# Shaping a minibinder against a bacterial rhodanese domain

A glutamate on one of the target's helices, surrounded by arginines from the binder, was the most distinctive residue of this site. Beside it lay a small nonpolar patch of strand valines, bordered by polar loops. The target was a bacterial rhodanese domain-containing protein, and the binder an 87-residue helical minibinder. All structures and binding effects described here were inferred by computation, not observed in experiments.

Target sequence: MQSVSRNQTRQMMDEKNDLVVIEALSEESFNDFHLPNAVNVPLNDDFAEEIQQTIPDKETPVLVYCMDAECHASEKAGQKMEELGYANVFDYEAGKMDWKEAGLPISS

Starting binder sequence: NEEERELLREVRRLEEEVEELVERIYEVARDSKRQRRIASRFYRILRNFVGKAKPREKVRVLRKYLGHFREMKELYKELKREAEAAQ

Predicted complex (target, then binder):
């Protein structure tokens, strides 16, 4: 699993048409705001089952993020995805607060 | 050009087929909020990918995802039959 910066995240979102961006937080947090085109799969007991139904192709590049640098949910989600066989997992550790504070576009 | 127009027609046909299949999946999953949520996530992923892609890539992606949606529908139908048989 590779950690990526805000600028690397922007570059990946622009360049990888098949990139899936996963927010590993609650539905409430996702509905408040999220990165453009992100898909919410909360890190809970159902994560392993739901992520495999959500992204059936294990070669799909996946970027995972959560709230901020102190939130470890995206690292844990990414580790679980690697254990499940996903080959291209990236962790945006600085999270959506870093994205928003940089003035980048958000969705809700 | 004519090749691009043919690709765009095929894209439109495939998009309609996907929409019809997604509607059928929601019908199968009408009693499961979880299954409908998962199907919606999967459809969102497809729309994001198609929105970024050129026509030739759109055709490839839509065809691939049609296959995945058919598998999802069959899975949900099987789970429903198993749940009914267990009652």
């Amino acid at each position: 699993m590779q950690s990526v910066s805000r600028n690397q995240t922007r570059q990946m979102m622009d360049e990888k048409n098949d990139l899936v961006v996963i927010e590993a937080l609650s539905e409430e947090s996702f509905n408040d705001f999220h990165l453009p085109n992100a898909v919410n799969v909360p890190l809970n007991d159902d994560f392993a089952e739901e992520i495999q139904q959500t992204i059936p192709d294990k070669e799909t590049p996946v970027l995972v993020y959560c709230m901020d640098a102190e939130c470890h949910a995206s690292e844990k989600a990414g580790q679980k995805m690697e254990e499940l066989g996903y080959a291209n997992v990236f962790d945006y550790e600085a999270g959506k607060m870093d994205w928003k504070e940089a003035g980048l576009p958000i969705s809700s | 050009n004519e090749e691009e127009r043919e690709l765009l027609r095929e894209v439109r046909r495939l998009e309609e087929e996907v929409e019809e299949l997604v509607e059928r999946i929601y019908e199968v999953a009408r009693d499961s909020k979880r299954q409908r949520r998962i199907a919606s996530r999967f459809y969102r992923i497809l729309r994001n990918f198609v929105g970024k892609a050129k026509p030739r890539e759109k055709v490839r992606v839509l065809r691939k995802y049609l296959g995945h949606f058919r598998e999802m529908k069959e899975l949900y139908k099987e789970l429903k039959r198993e749940a009914e048989a267990a009652q």

Helix 2 of the binder ran from the target's Glu50, across Val20 and Val39, to the loop holding Asn17 and Asp18. Helix 3 met the target's Gln53, Pro56 and Asp57. Each trial was built on and compared with the best design so far, called the reference.

## Helix 2 and the polar borders

Trial 1 changed the binder's Phe49 to Met and gave a better predicted binder. The phenyl ring had rested against the target's Asn17 and Asp18, whereas methionine lay against Asp18 alone. A flexible side chain may have suited this polar loop better than a rigid ring, although the contacts did not explain the gain. Met49 was carried forward.

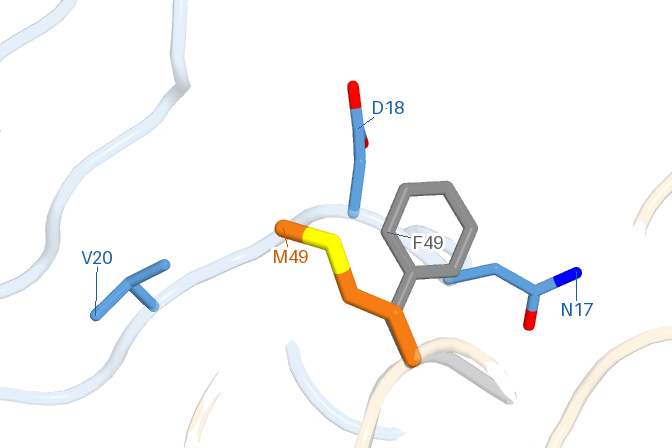
Binder Phe49 to Met, with the old side chain in gray, the new one in orange, and target Asn17, Asp18 and Val20 in blue. Throughout, dashed lines are the polar contacts of just the one model drawn; the text counts only contacts that most of the models share.

In trial 2, mutating the binder's Asn48 to Asp was predicted to be harmful. Aspartate still touched the target's Asn37 but lost the hydrogen bond to its backbone, and the binder's Arg44 came away from target Val39. Unlike asparagine, a charged aspartate side chain cannot donate a hydrogen bond, and its charge was probably unwelcome on an acidic target. Asn48 stayed.

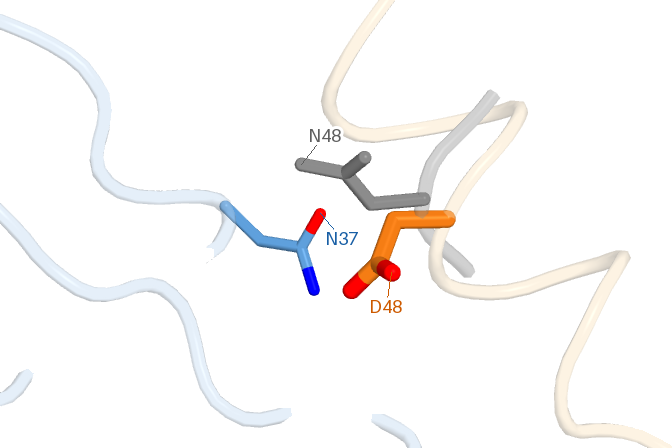
Binder Asn48 to Asp, beside target Asn37.

Trial 3 combined two binder mutations, Ile38 to Gln and His68 to Val, and ranked far lower. Ile38 had leaned on the target's Glu50 and Gln53, and glutamine exchanged that packing for a hydrogen bond to Thr54. Val68 did not keep the histidine's contact with target Pro56, while binder Asn48 moved its hydrogen bond from the backbone of target Asn37 to the side chain. Lost packing was a plausible cause, but neither mutation could be blamed alone. Both were dropped.

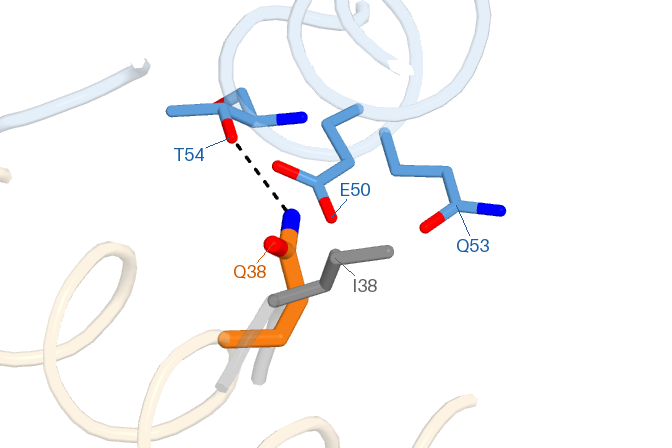
Binder Ile38 to Gln, with target Glu50, Gln53 and Thr54.

Trial 4, Glu57 to Gln on the binder's helix 3, left the ranking about the same. The glutamate had no stable partner on the target, and the glutamine formed a hydrogen bond to target Asn17. Such a bond may have been worth little more than the bonds to water it replaced. The reference kept Glu57.

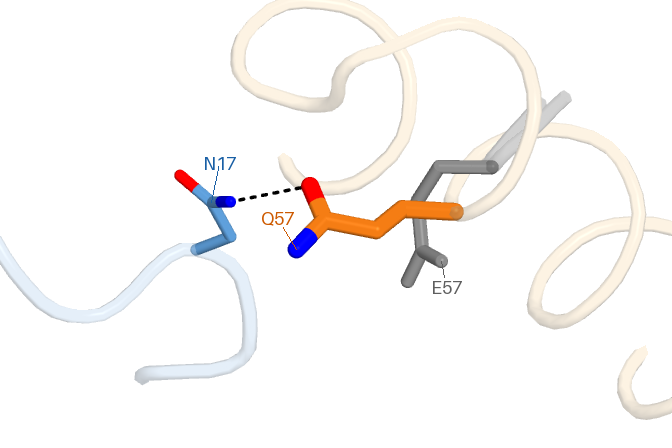
Binder Glu57 to Gln, near target Asn17.

## The valine patch and its edge

Changing the binder's Arg44 to Met in trial 5 was predicted to be harmless, with no gain, and was not adopted. Methionine preserved the packing against target Val39 and gave up the hydrogen bond to the backbone of Ala38. This suggested that the arginine's charged tip contributed little.

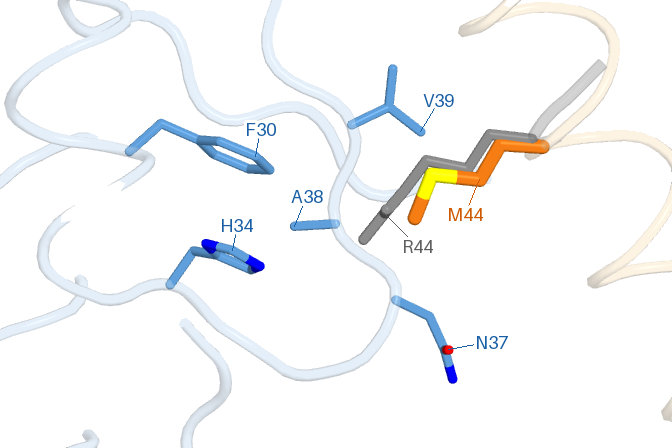
Binder Arg44 to Met, with target Phe30, His34, Asn37, Ala38 and Val39.

Trial 6 changed the binder's Ile45 to Leu, and the result was expected to be a much weaker binder. Both isomers touched the target's Val20, Val39 and Thr54, so the contacts alone offered no explanation. Isoleucine branches at the beta carbon and leucine one carbon farther out, which may have placed bulk where the patch had little room. The mutation was discarded.

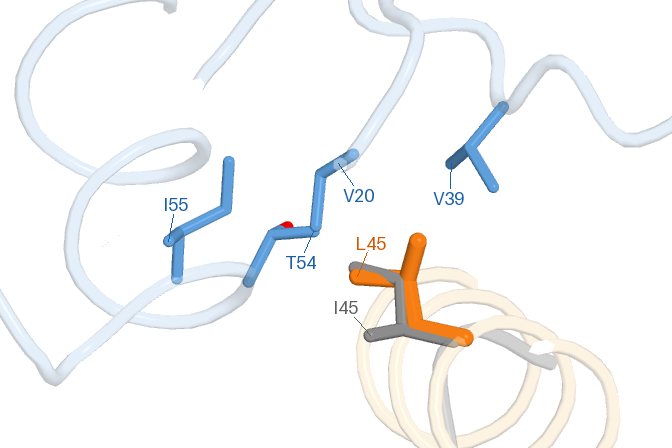
Binder Ile45 to Leu, with target Val20, Val39, Thr54 and Ile55.

Trial 7 paired Arg41 to Lys with Ile45 to Met in the binder, a combination expected to hurt badly. Lysine kept the salt bridge to target Glu50 and the hydrogen bond to the Asn40 backbone, but lay against Val39 and Asn40 where arginine had covered Val39, Val41 and Thr54. Methionine left target Val39 and reached Ile55, and binder Arg34 lost its salt bridge to Glu50. Either mutation could have disturbed the center of the interface, and neither was kept.

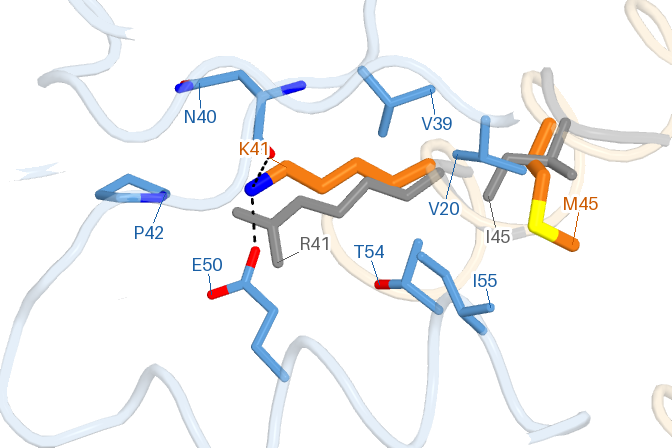
Binder Arg41 to Lys and Ile45 to Met, with target Val20, Val39, Asn40, Pro42, Glu50, Thr54 and Ile55.

## The flank along helix 3

With the binder's Lys64 changed to Tyr, trial 8 produced a poorer predicted binder. Lysine had lain against target Asp57 and formed a salt bridge with it, while tyrosine offered only a neutral hydrogen bond. A positive charge seemed useful beside this aspartate, and Lys64 remained.

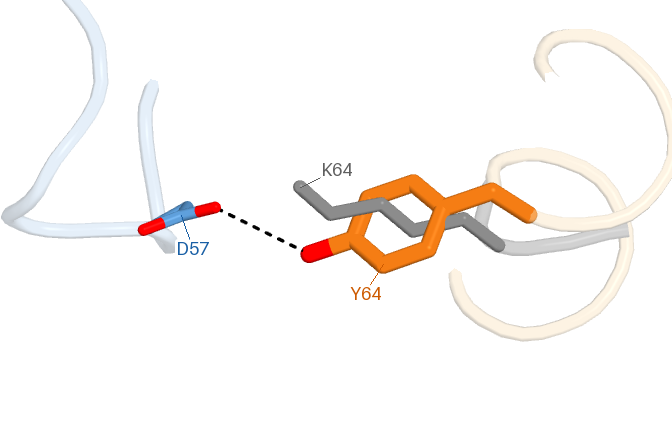
Binder Lys64 to Tyr, beside target Asp57.

Trial 9, binder Met72 to Gln, ranked lower and was set aside. Both side chains merely grazed target Gln53, leaving no clear interface explanation. The more polar glutamine might have packed less well within the binder itself.

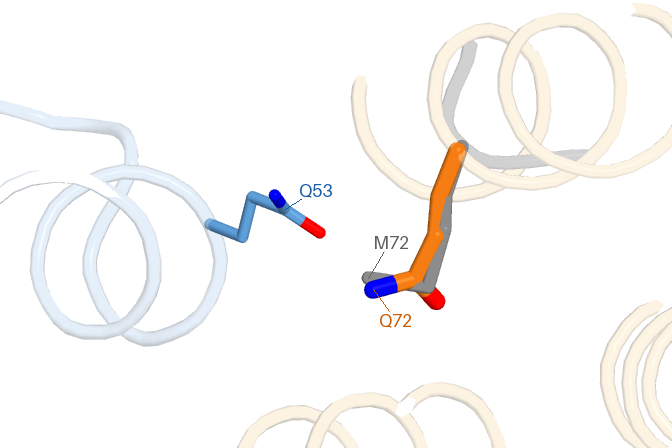
Binder Met72 to Gln, near target Gln53.

## The middle of helix 2

In trial 10, the binder mutations Ile38 to Lys and Arg44 to Lys were together predicted to be very harmful. In the reference, Ile38 had contacted target Glu50 and Gln53, and Arg44 had contacted Ala38 and Val39. The mutant could not be placed reliably on the target, so its contacts were unknown. The tolerance for methionine at position 44 cast suspicion on Lys38, without isolating it. Both mutations were dropped.

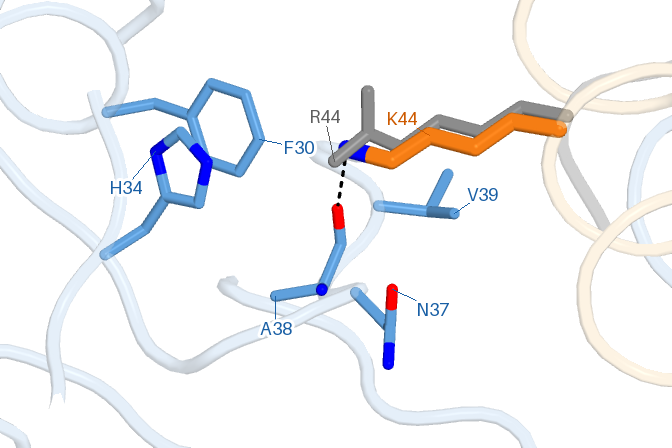
Binder Arg44 to Lys, with target Phe30, His34, Asn37, Ala38 and Val39.

Trial 11 changed the binder's Ile45 to Val, which was expected to help. Valine stayed on the target's Val20 and Val39 but no longer reached Thr54, and binder Met72 now settled against target Gln53. Taken with the leucine and methionine trials, this suggested that a compact, beta-branched residue let the helices seat more comfortably. The Val45 design became the reference.

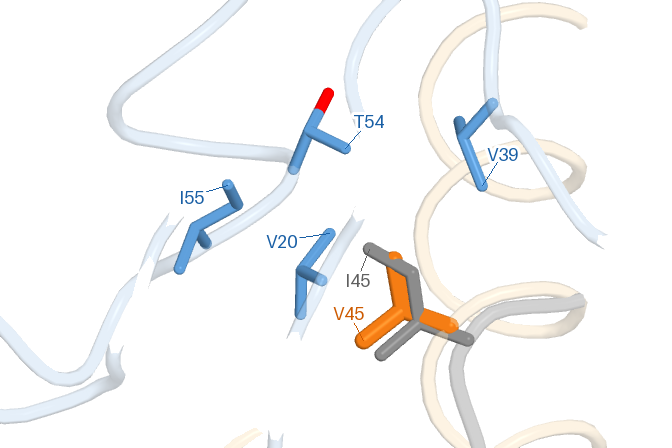
Binder Ile45 to Val, with target Val20, Val39, Thr54 and Ile55.

## Around the target's Asn17 loop

Trial 12 made the binder mutations Arg44 to Gln and Met49 to Ala, and the design was expected to be a weaker binder. Glutamine held on to target Val39 but lost the hydrogen bond to the Ala38 backbone. Alanine fell short of target Asp18 and only brushed Asn17, and binder Met72 lost its packing against Gln53. Alanine may have been too small to cover the loop, though this trial alone could not separate the mutations. The reference was unchanged.

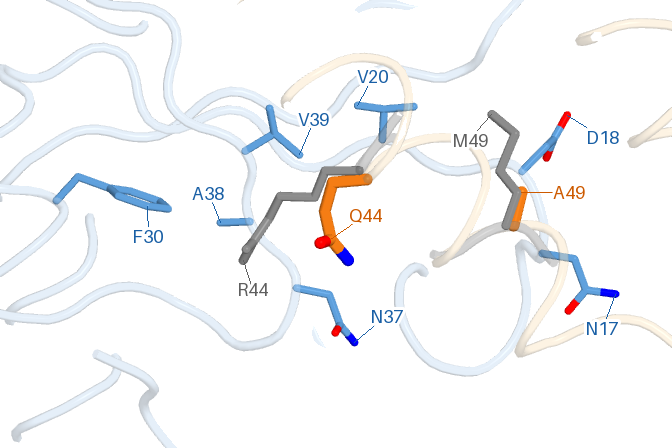
Binder Arg44 to Gln and Met49 to Ala, with target Asn17, Asp18, Val20, Phe30, Asn37, Ala38 and Val39.

In trial 13, binder Glu57 to Gln, now on the Val45 background, ranked about level with the reference. Where glutamate had made no lasting contact, glutamine came just within reach of target Asn17. The position again appeared peripheral, and the mutation was not kept.

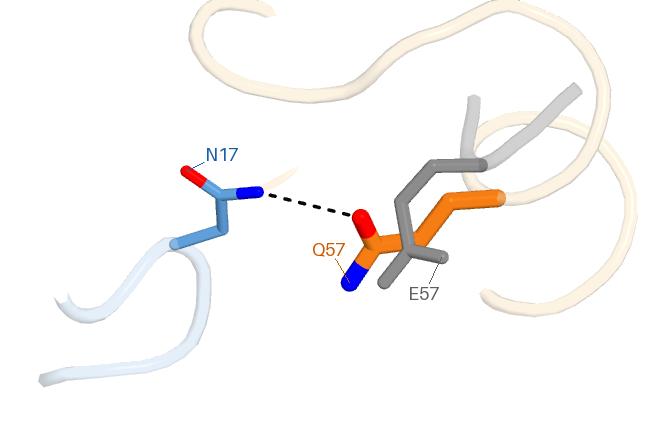
Binder Glu57 to Gln, shown with target Asn17.

Trial 14 combined Phe42 to Ala with Lys52 to Arg in the binder, and the pair was predicted to be helpful. Phe42 had covered target Thr54 and Pro56, whereas alanine touched only Thr54. Arg52 kept the lysine's packing against target Asn17 and added a hydrogen bond to its backbone.

Elsewhere, binder Tyr65 came to rest on target Pro56, and binder His68 both packed against Gln53 and hydrogen-bonded to its backbone, while binder Asn48 lost its packing against Asn37. Removing the ring may have let helix 3 approach the target, but neither mutation was tested alone. Both entered the reference.

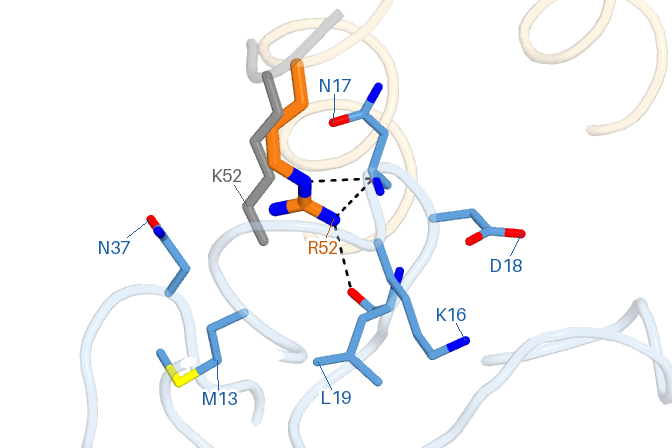
Binder Lys52 to Arg, with target Met13, Lys16, Asn17, Asp18, Leu19 and Asn37.

Mutating the binder's Arg52 to Asn in trial 15 made little difference to the ranking. Asparagine lost the backbone hydrogen bond and scarcely reached target Asn17. That bond therefore seemed dispensable, which pointed indirectly to Ala42 as the source of the preceding gain. Arg52 was retained.

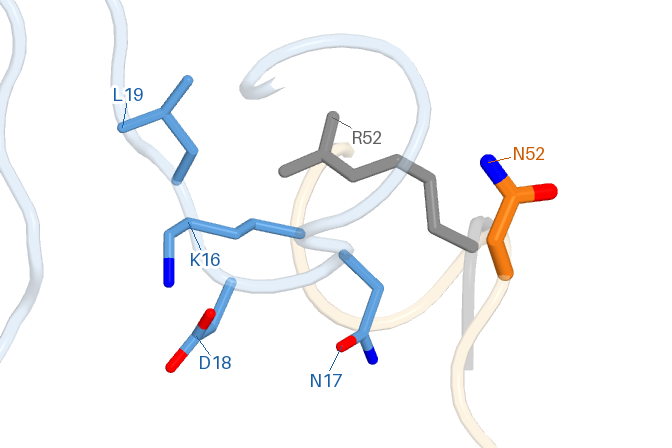
Binder Arg52 to Asn, with target Lys16, Asn17, Asp18 and Leu19.

## The charged rim

Trial 16, binder Lys64 to Arg, was predicted to be harmless but no improvement, so lysine stayed. Arginine still lay against target Asp57, with a hydrogen bond to the Pro56 backbone in place of the salt bridge. The backbone of binder Arg52 also gained a hydrogen bond to target Asn17. Set beside the tyrosine result, this suggested that positive charge mattered more here than one particular salt bridge.

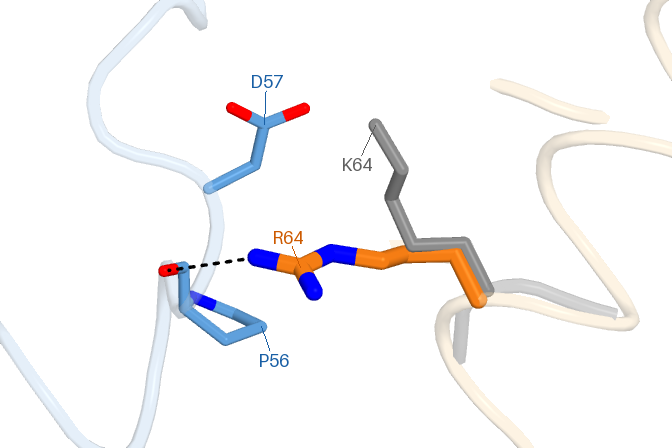
Binder Lys64 to Arg, with target Pro56 and Asp57.

Trial 17 changed the binder's Arg44 to Gln on its own and ranked about the same as the reference, which kept arginine. As with methionine, contact with target Val39 survived and the hydrogen bond to the Ala38 backbone disappeared. This made Met49 to Ala the likelier cause of the loss in trial 12, although the background had since changed.

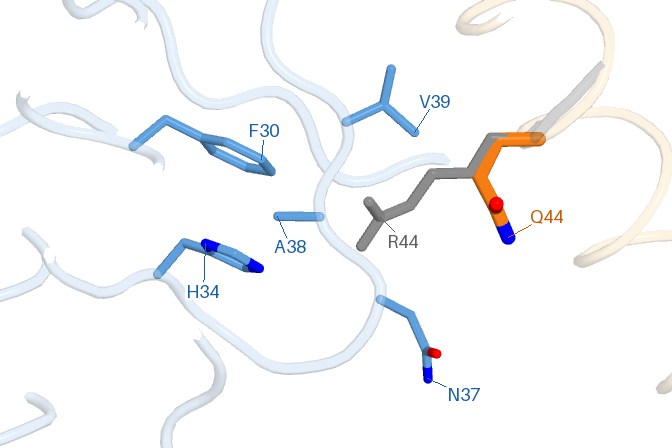
Binder Arg44 to Gln, with target Phe30, His34, Asn37, Ala38 and Val39.

In trial 18, changing the binder's Arg34 to Met gave a poorer predicted binder, and the mutation was rejected. Methionine still lay against the target's Asp46 and Glu50, but could not form the arginine's salt bridges to Asp46, Glu49 and Glu50. With the packing preserved, the missing charge was the probable cause.

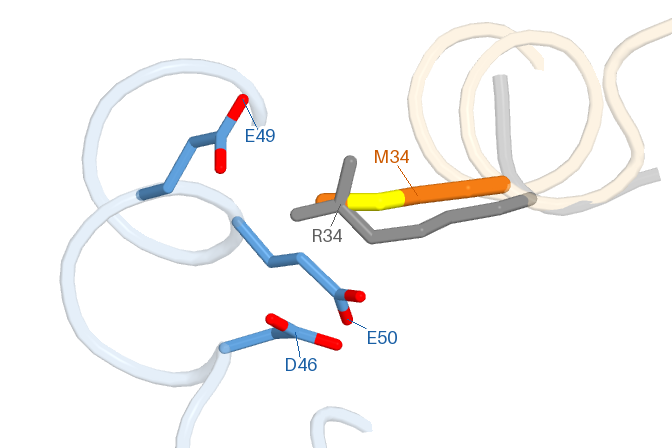
Binder Arg34 to Met, with target Asp46, Glu49 and Glu50.

## The interface as a whole

The best design came from trial 14 and ranked far higher than the start. It carried Phe42 to Ala, Ile45 to Val, Phe49 to Met and Lys52 to Arg, and its interface was predicted with confidence.

Final binder sequence: NEEERELLREVRRLEEEVEELVERIYEVARDSKRQRRIASRAYRVLRNMVGRAKPREKVRVLRKYLGHFREMKELYKELKREAEAAQ

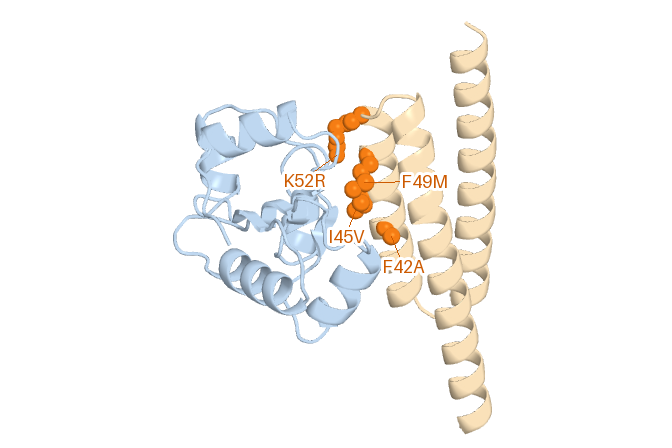
The whole final complex, with the target in pale blue, the binder in pale orange, and side chains that differ from the start as orange spheres.

The predictions favored positive charge opposite the target's acidic residues: binder Arg34 at Asp46, Glu49 and Glu50, Arg41 between Glu50 and the Asn40 backbone, and lysine or arginine at position 64 beside Asp57. At the center they favored a compact, beta-branched Val45 on the target's Val20 and Val39. Nearby, the best binder had a nonpolar Ile38, an Asn48 able to bond to the target's Asn37 backbone, and a flexible Met49 against Asp18. A small Ala42, tested only alongside Arg52, accompanied fuller contact between helix 3 and the target's Gln53 and Pro56. Binder positions 44, 52 and 57 tolerated the single mutations tried.

The predictions argued against leucine at binder position 45, aspartate at 48, glutamine at 72, and removing the charge at 34 or 64. Less certainly, because the evidence came from paired mutations, they also disfavored polar residues at 38, lysine at 41, methionine at 45, alanine at 49 and valine at 68.